The target is a bacterial DUF1330 domain-containing protein.

Target sequence: MTAYLIVNYDVDNPELYGEYQQGAGPALKIGTDCKLLVLDGDSTQVEGEGAGKQTVVLEFESMEKAKEIYESGEYQAVVGKRHDATSKHFAVLVNGFG

Starting minibinder sequence: SFSEETRKEIAELARRYFKSPEDFEAFVKALEGLSPFDLAVILKYLRILREKGYTAFAKALKANRYYFYGAKKLIEEILSQLNQ

Predicted complex (target, then binder):
Amino acid sequence: MTAYLIVNYDVDNPELYGEYQQGAGPALKIGTDCKLLVLDGDSTQVEGEGAGKQTVVLEFESMEKAKEIYESGEYQAVVGKRHDATSKHFAVLVNGFG
Amino acid sequence: SFSEETRKEIAELARRYFKSPEDFEAFVKALEGLSPFDLAVILKYLRILREKGYTAFAKALKANRYYFYGAKKLIEEILSQLNQ
């Protein structure tokens, strides 16, 4: 079943966030093990409060693959940079219909 | 792959903005070192430029220009070519 990693936050430190992205692309295996479906730095909040401007959506072939990659040593080595560079963040892994 | 396809589309969209073949070739070569996130950003701004023009492109850059460290230099190169 397909799975998705959905993240949303504000980017407070663009330089540090860029350092995260340089490591995260290879660590997340983008282009081989998942697809970059959404990268939107100007997201629109239509309900509630607290949404950030930056949204990323990655598609994985399965929840097992998504967890494996998220929990990988390579990704975990850079994820702290994202946390330090952003605010208002959440990250969820979700099941698709397929 | 996403990166290979995205680099091709970036090159196709950007070609018209470069007068110098040397400048264009250097730009294309620099794409090889960018993360998928950087490539997506460059493509997004080139599509804004193509579809909505210079004013929309420049306005979008002013609003978000520093979020994507690796893409910044190449987006600024495109802006430089437009102001020649």

The structures and binding outcomes discussed here are all computed predictions, not measurements.

Step 1 applies G33E+F37E+A40R+F68Q to the starting binder, our initial baseline, and predicted affinity is much lower. In the baseline, F37 on the binder's third helix rests against target Q21, A24, G25, I30, L36 and L39, while binder loop residue F68 meets target Y17, Q21, L39 and Q54. The variant cannot be placed reliably on the target. Trading both rings for polar side chains probably sacrifices hydrophobic packing, although no single replacement can be blamed.

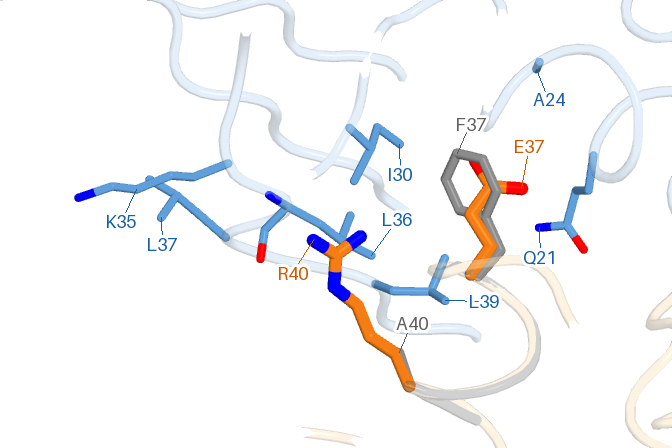
F37E and A40R overlaid on the baseline pose near target A24, I30 and L39, with old side chains in gray, new ones in orange and target residues in blue. In every panel, a dashed line is a polar contact in that particular model; a bond that most other predictions lack is treated as absent in the text.

Step 2, F37E+Y67I+F68E, is predicted to impair binding severely. Binder Y67 only grazes target P14 and G41, but the two phenylalanines now both become glutamates, and no convincing complex emerges. Burying carboxylates against leucine and isoleucine is costly, which is a plausible explanation.

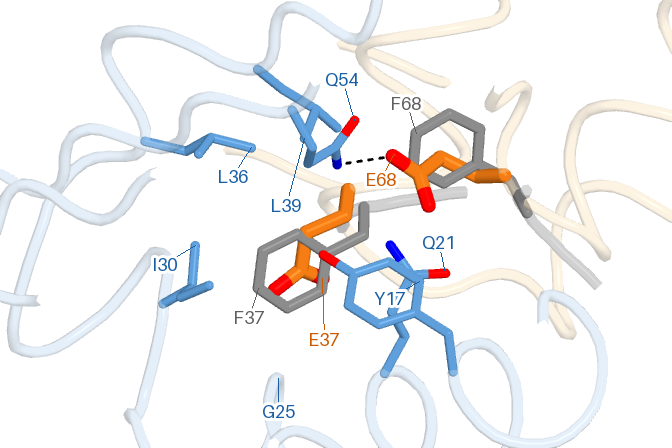
F37E and F68E with target Y17, Q21, I30 and L39.

In step 3, P36S+A40M+K44R+Y66I gives lower predicted affinity. Binder P36 normally lies against target G25 and I30, and binder K44 forms a salt bridge with target D40; the other two positions contribute little contact. Serine offers less nonpolar surface than proline, and arginine keeps lysine's charge but alters its geometry. Either could matter, but the variant's binding mode is too uncertain to tell.

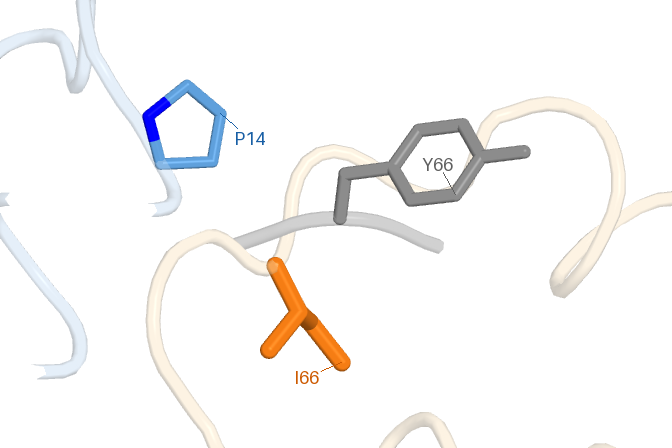
Y66I overlaid on the baseline pose, with target P14.

Step 4 tests F37I+A40G+Y67F+F68Y, which is predicted to be strongly deleterious. Both of the binder's main packing residues, F37 and F68, change together, and glycine may weaken its third helix. With no dependable model of the new interface, these effects cannot be separated. The starting design remains the baseline.

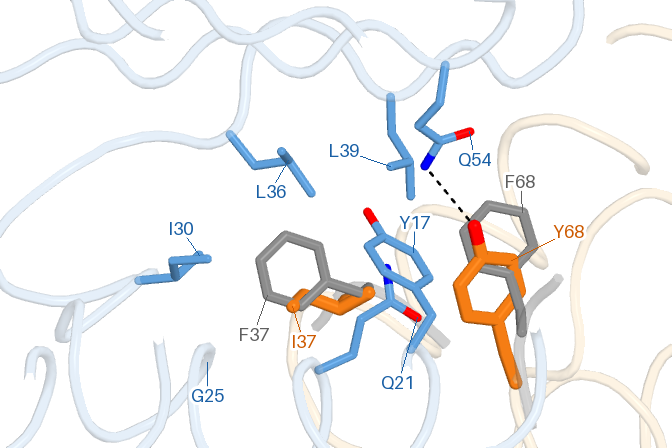
F37I and F68Y beside target Y17, Q21, I30 and L39.

Step 5, P36V+D38L+N64K+Y67S, is predicted to improve binding. On the binder's third helix, L38 exchanges aspartate's hydrogen bond to target Q22 for packing against target Q21 and Q22, and V36 retains contact with target I30. Binder S67, unlike the loosely touching tyrosine, sits against target Y17 and makes a backbone hydrogen bond to target Q21. Binder position 64 stays peripheral.

The binder also shifts, so that its G33 and S35 gain hydrogen bonds to target Q22, and S35 another to the backbone of target Q21. Glutamine has a nonpolar stem beneath its amide, which may explain why leucine is welcome here, and the smaller serine may allow a closer fit. All four replacements enter the baseline.

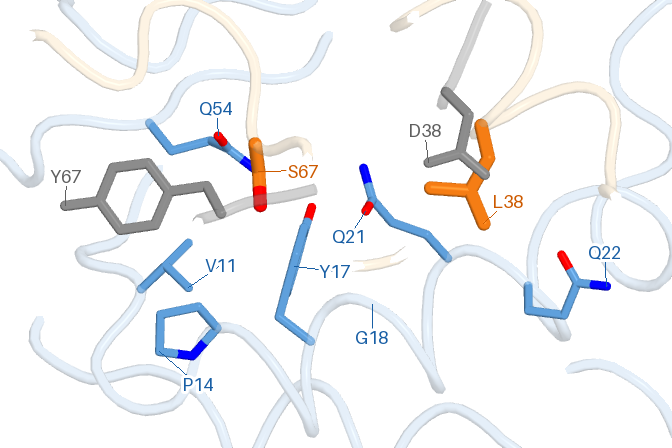
Y67S and D38L with target Y17, Q21 and Q22.

With R65F+Y66F in step 6, predicted affinity falls sharply. Binder loop residue R65 forms a salt bridge with target D40 and a backbone-to-backbone hydrogen bond with target G41, while binder Y66 leans on target L39. The variant has no well-defined placement. Phenylalanine cannot supply the charge pair, a likely cause, though losing the tyrosine hydroxyl could also contribute.

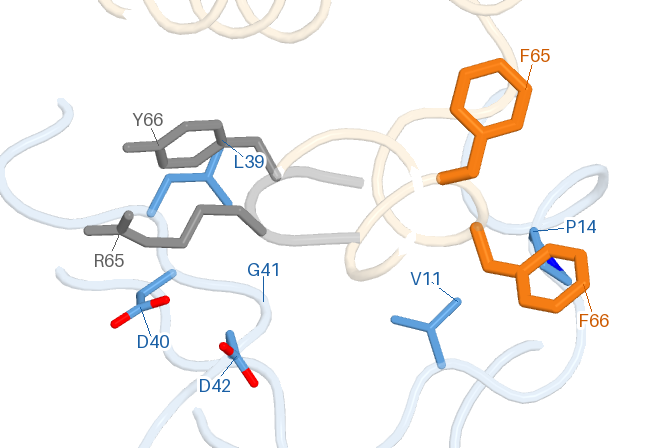
R65F and Y66F overlaid on the baseline pose near target L39, D40, G41 and D42.

Step 7 combines Y17F+L34F+F37E+L38D and is predicted to be highly deleterious. Binder Y17 and L34 have little or no contact with the target, whereas binder F37 and L38 together cover target Q21, Q22, I30, L36 and L39. No reliable complex is obtained, plausibly because two neighboring packing residues become acids.

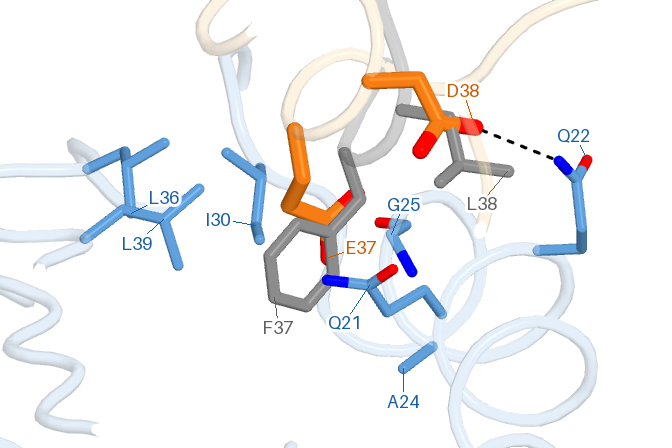
F37E and L38D with target Q21, Q22, I30 and L36.

For step 8, G33E+V36E+F37E+V41I, predicted affinity is far lower. The glutamates replace binder G33, whose backbone bonds to target Q22, and binder V36 and F37, which both touch target I30. Binder V41 is only a marginal contact. The new arrangement is unresolved, but clustered negative charges would be expected to repel one another and to suit a nonpolar surface poorly.

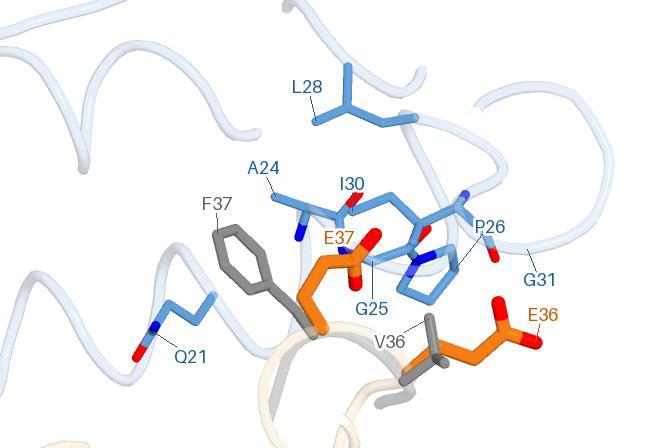
F37E and V36E overlaid on the baseline pose near target A24, G25 and I30.

Step 9 introduces G33N+L38H+Y66F+S67L, a set predicted to impair binding greatly. Three of these binder positions, 33, 38 and 67, engage target Q21 or Q22, and the fourth meets target L39. Larger residues at 33 and 67 might crowd their backbone hydrogen bonds, and histidine is more polar than leucine. These remain conjectures, since the variant lacks a trustworthy bound structure.

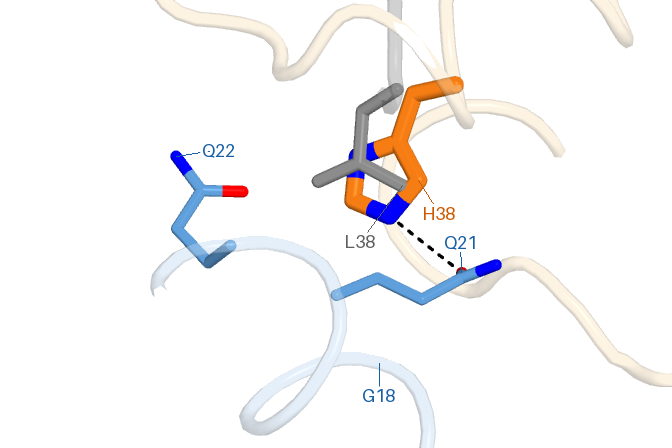
L38H beside target G18, Q21 and Q22.

In step 10, V36M+A63G+Y69W leaves predicted affinity much lower. Binder V36 and Y69 contact target I30 and P14, respectively. Their bulkier substitutes may fit poorly, or glycine may loosen the binder's fourth helix next to the contact loop. No clear binding mode is available to distinguish these ideas.

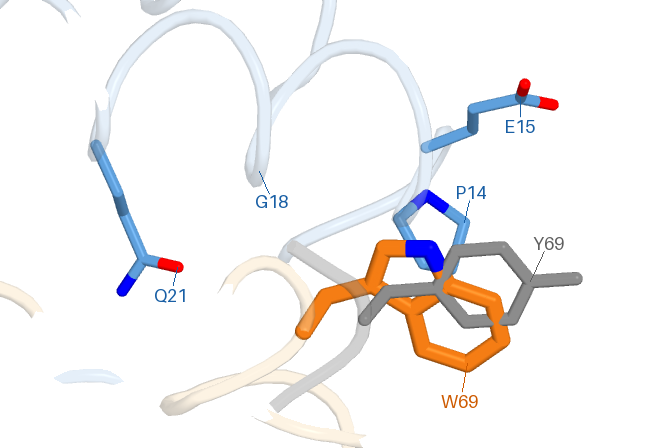
Y69W with target P14, E15, G18 and Q21.

Step 11, F37E+L38D+R65F+Y69N, is predicted to be severely deleterious. It removes the binder's nonpolar side chains facing target Q21 and I30, the charge paired with target D40, and the ring against target P14. The variant cannot be positioned with confidence, consistent with disrupting both the helix and the loop. The baseline is still the design from step 5.

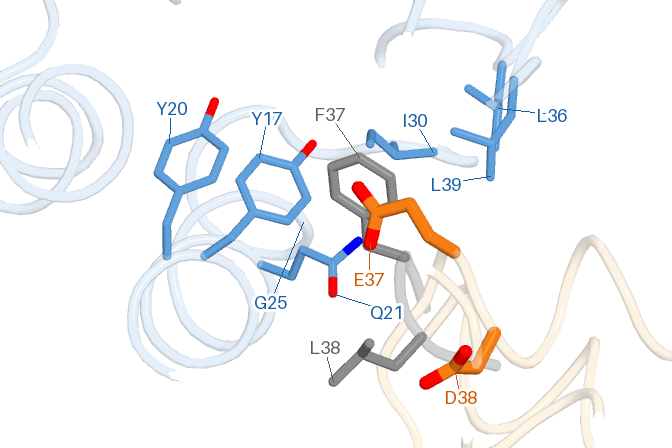
F37E and L38D near target Y17, Q21, G25 and I30.

Step 12 makes F2A+L34F+S35T, and predicted affinity is higher. Binder T35, just before the third helix, hydrogen-bonds with target Q22 through backbone and side-chain groups and touches target P26, much as serine did, though the bond to the backbone of target Q21 disappears. Binder A2 gives up phenylalanine's contact with target G31, and binder F34, like leucine, only brushes target Q22. The contacts do not explain the gain; threonine's branching might steady the loop. All three replacements are carried forward.

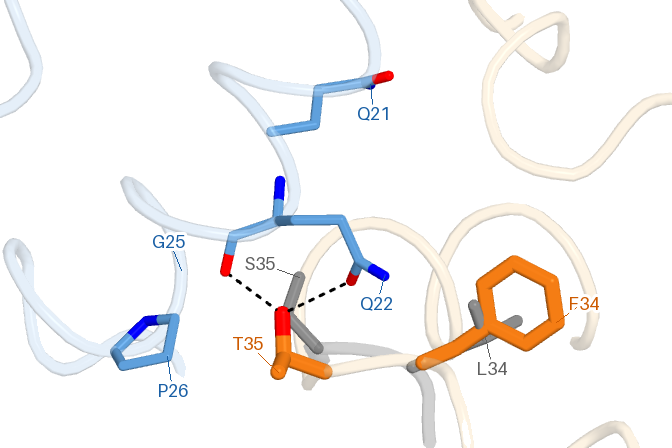
S35T and L34F with target Q21, Q22, G25 and P26.

In step 13, F34L+T35S+L38D+Y69K is predicted to impair binding substantially. Binder S35 still touches target Q22 but lacks threonine's hydrogen bonds, and binder D38 makes no lasting contact where leucine met target Q21 and Q22. Binder K69 merely skims target E15, whereas tyrosine covered target P14 and E15. Although binder F37 gains some packing, binder R65 loses its links to target D40 and G41. Serine supported hydrogen bonds at position 35 earlier, so their loss probably reflects the combination.

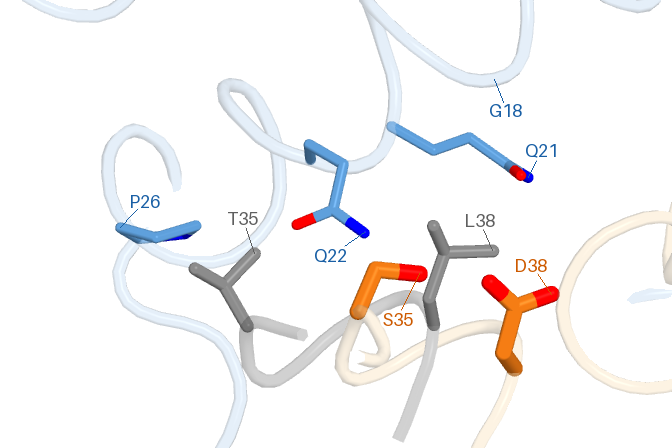
T35S and L38D beside target G18, Q21, Q22 and P26.

Step 14, F37I+K64N, is predicted to be beneficial. Binder I37 keeps target Q21 and I30 as partners but exchanges target L36 and L39 for A24 and G25. Binder position 64, restored to asparagine, remains at the fringe of target G41. Elsewhere, binder Y66 loses its packing with target L39, and binder S67 its backbone bond to target Q21.

A compact, branched side chain may nestle well against the small alanine and glycine of the target helix. F37I also appeared in the unfavorable step 4, so a combination's outcome need not apply to each member. Both replacements join the baseline.

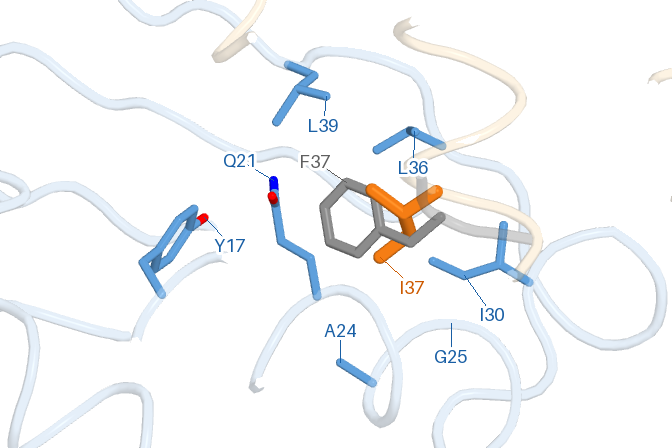
F37I with target Q21, A24, G25, I30, L36 and L39.

Step 15 tries T35R+I37V+L38P+S67R, with much lower predicted affinity as the result. Long, charged arginines replace binder T35 and S67, which in this baseline hydrogen-bond to target Q22 and Q54, respectively. Valine trims the packing group at binder position 37, and proline removes the leucine beside it while constraining the backbone. Any of these could account for the absence of a credible complex.

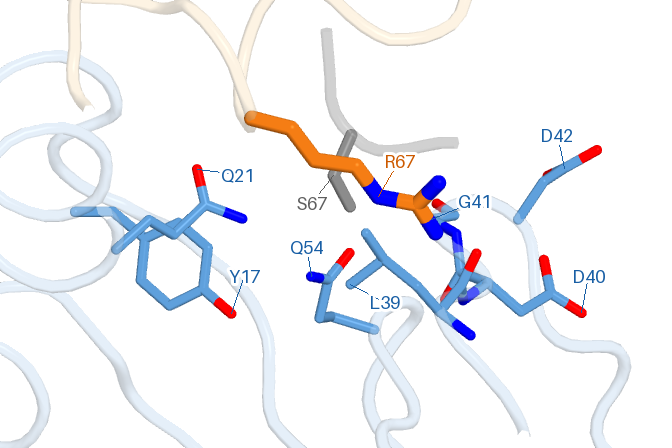
S67R overlaid on the baseline pose near target Y17, Q21, D40 and Q54.

Step 16, V36E+I37E, is predicted to be strongly deleterious. Both original binder side chains press against target G25 and I30. Afterward, binder E36 hardly reaches target I30 and G31, and binder E37 trades its packing for a hydrogen bond to the backbone of target G25. Binder G33 and T35 lose bonds to target Q22. New hydrogen bonds from binder N64 to target G41 and binder S67 to target Q21 evidently do not compensate, suggesting that this patch needs nonpolar cover.

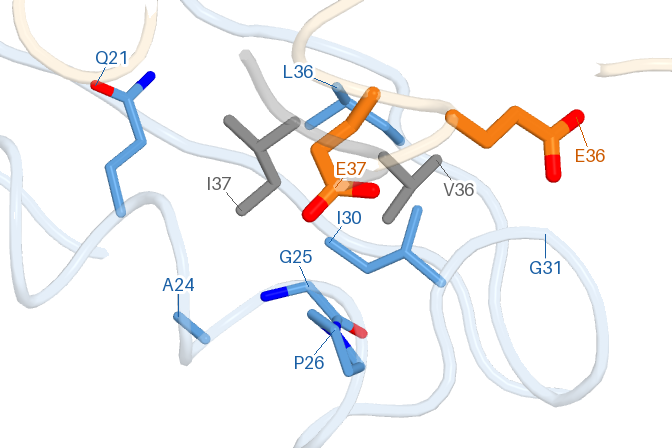
I37E and V36E with target A24, G25, I30 and G31.

With I37H+Y66H+G70Y in step 17, predicted affinity drops steeply. A polar ring replaces the binder isoleucine facing target A24, G25 and I30. Binder Y66 and G70 make only glancing contacts, but replacing glycine could strain the loop. No stable prediction of the complex settles the cause, and the baseline is unchanged.

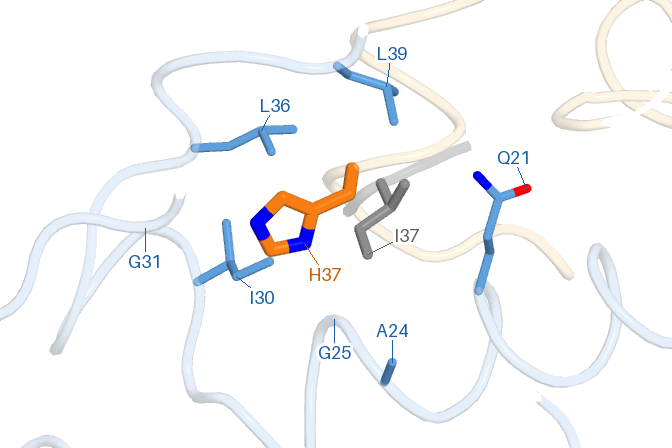
I37H overlaid on the baseline pose near target Q21, A24, G25 and I30.

The best design overall comes from step 14. It carries F2A+L34F+S35T+P36V+F37I+D38L+Y67S, its interface is confidently modelled, and its predicted affinity is much higher than that of the starting binder.

Final sequence: SASEETRKEIAELARRYFKSPEDFEAFVKALEGFTVILLAVILKYLRILREKGYTAFAKALKANRYSFYGAKKLIEEILSQLNQ

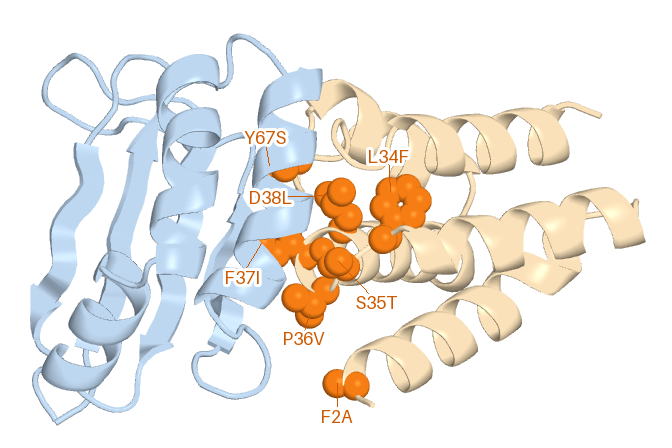
The whole final complex, with the target in pale blue, the binder in pale orange and side chains that differ from the start as orange spheres.

Against this target, the predictions favor a nonpolar patch at the start of the binder's third helix: V36 and I37 over target G25 and I30, and L38 along target Q21 and Q22. Beside it they favor small residues that hydrogen-bond to target Q22, namely binder G33 and T35. In the binder's later loop, they favor a positive R65 paired with target D40 and D42 and bonded to the backbone of target G41, a small polar S67 at target Q54, and an aromatic Y69 against target P14.

The changes to avoid, on these predictions, are acidic residues at binder positions 36 to 38 above all, and more tentatively loss of the charge at 65 or bulky side chains at 33, 35 and 67. Because every step changes several residues, these preferences are best supported as a combination.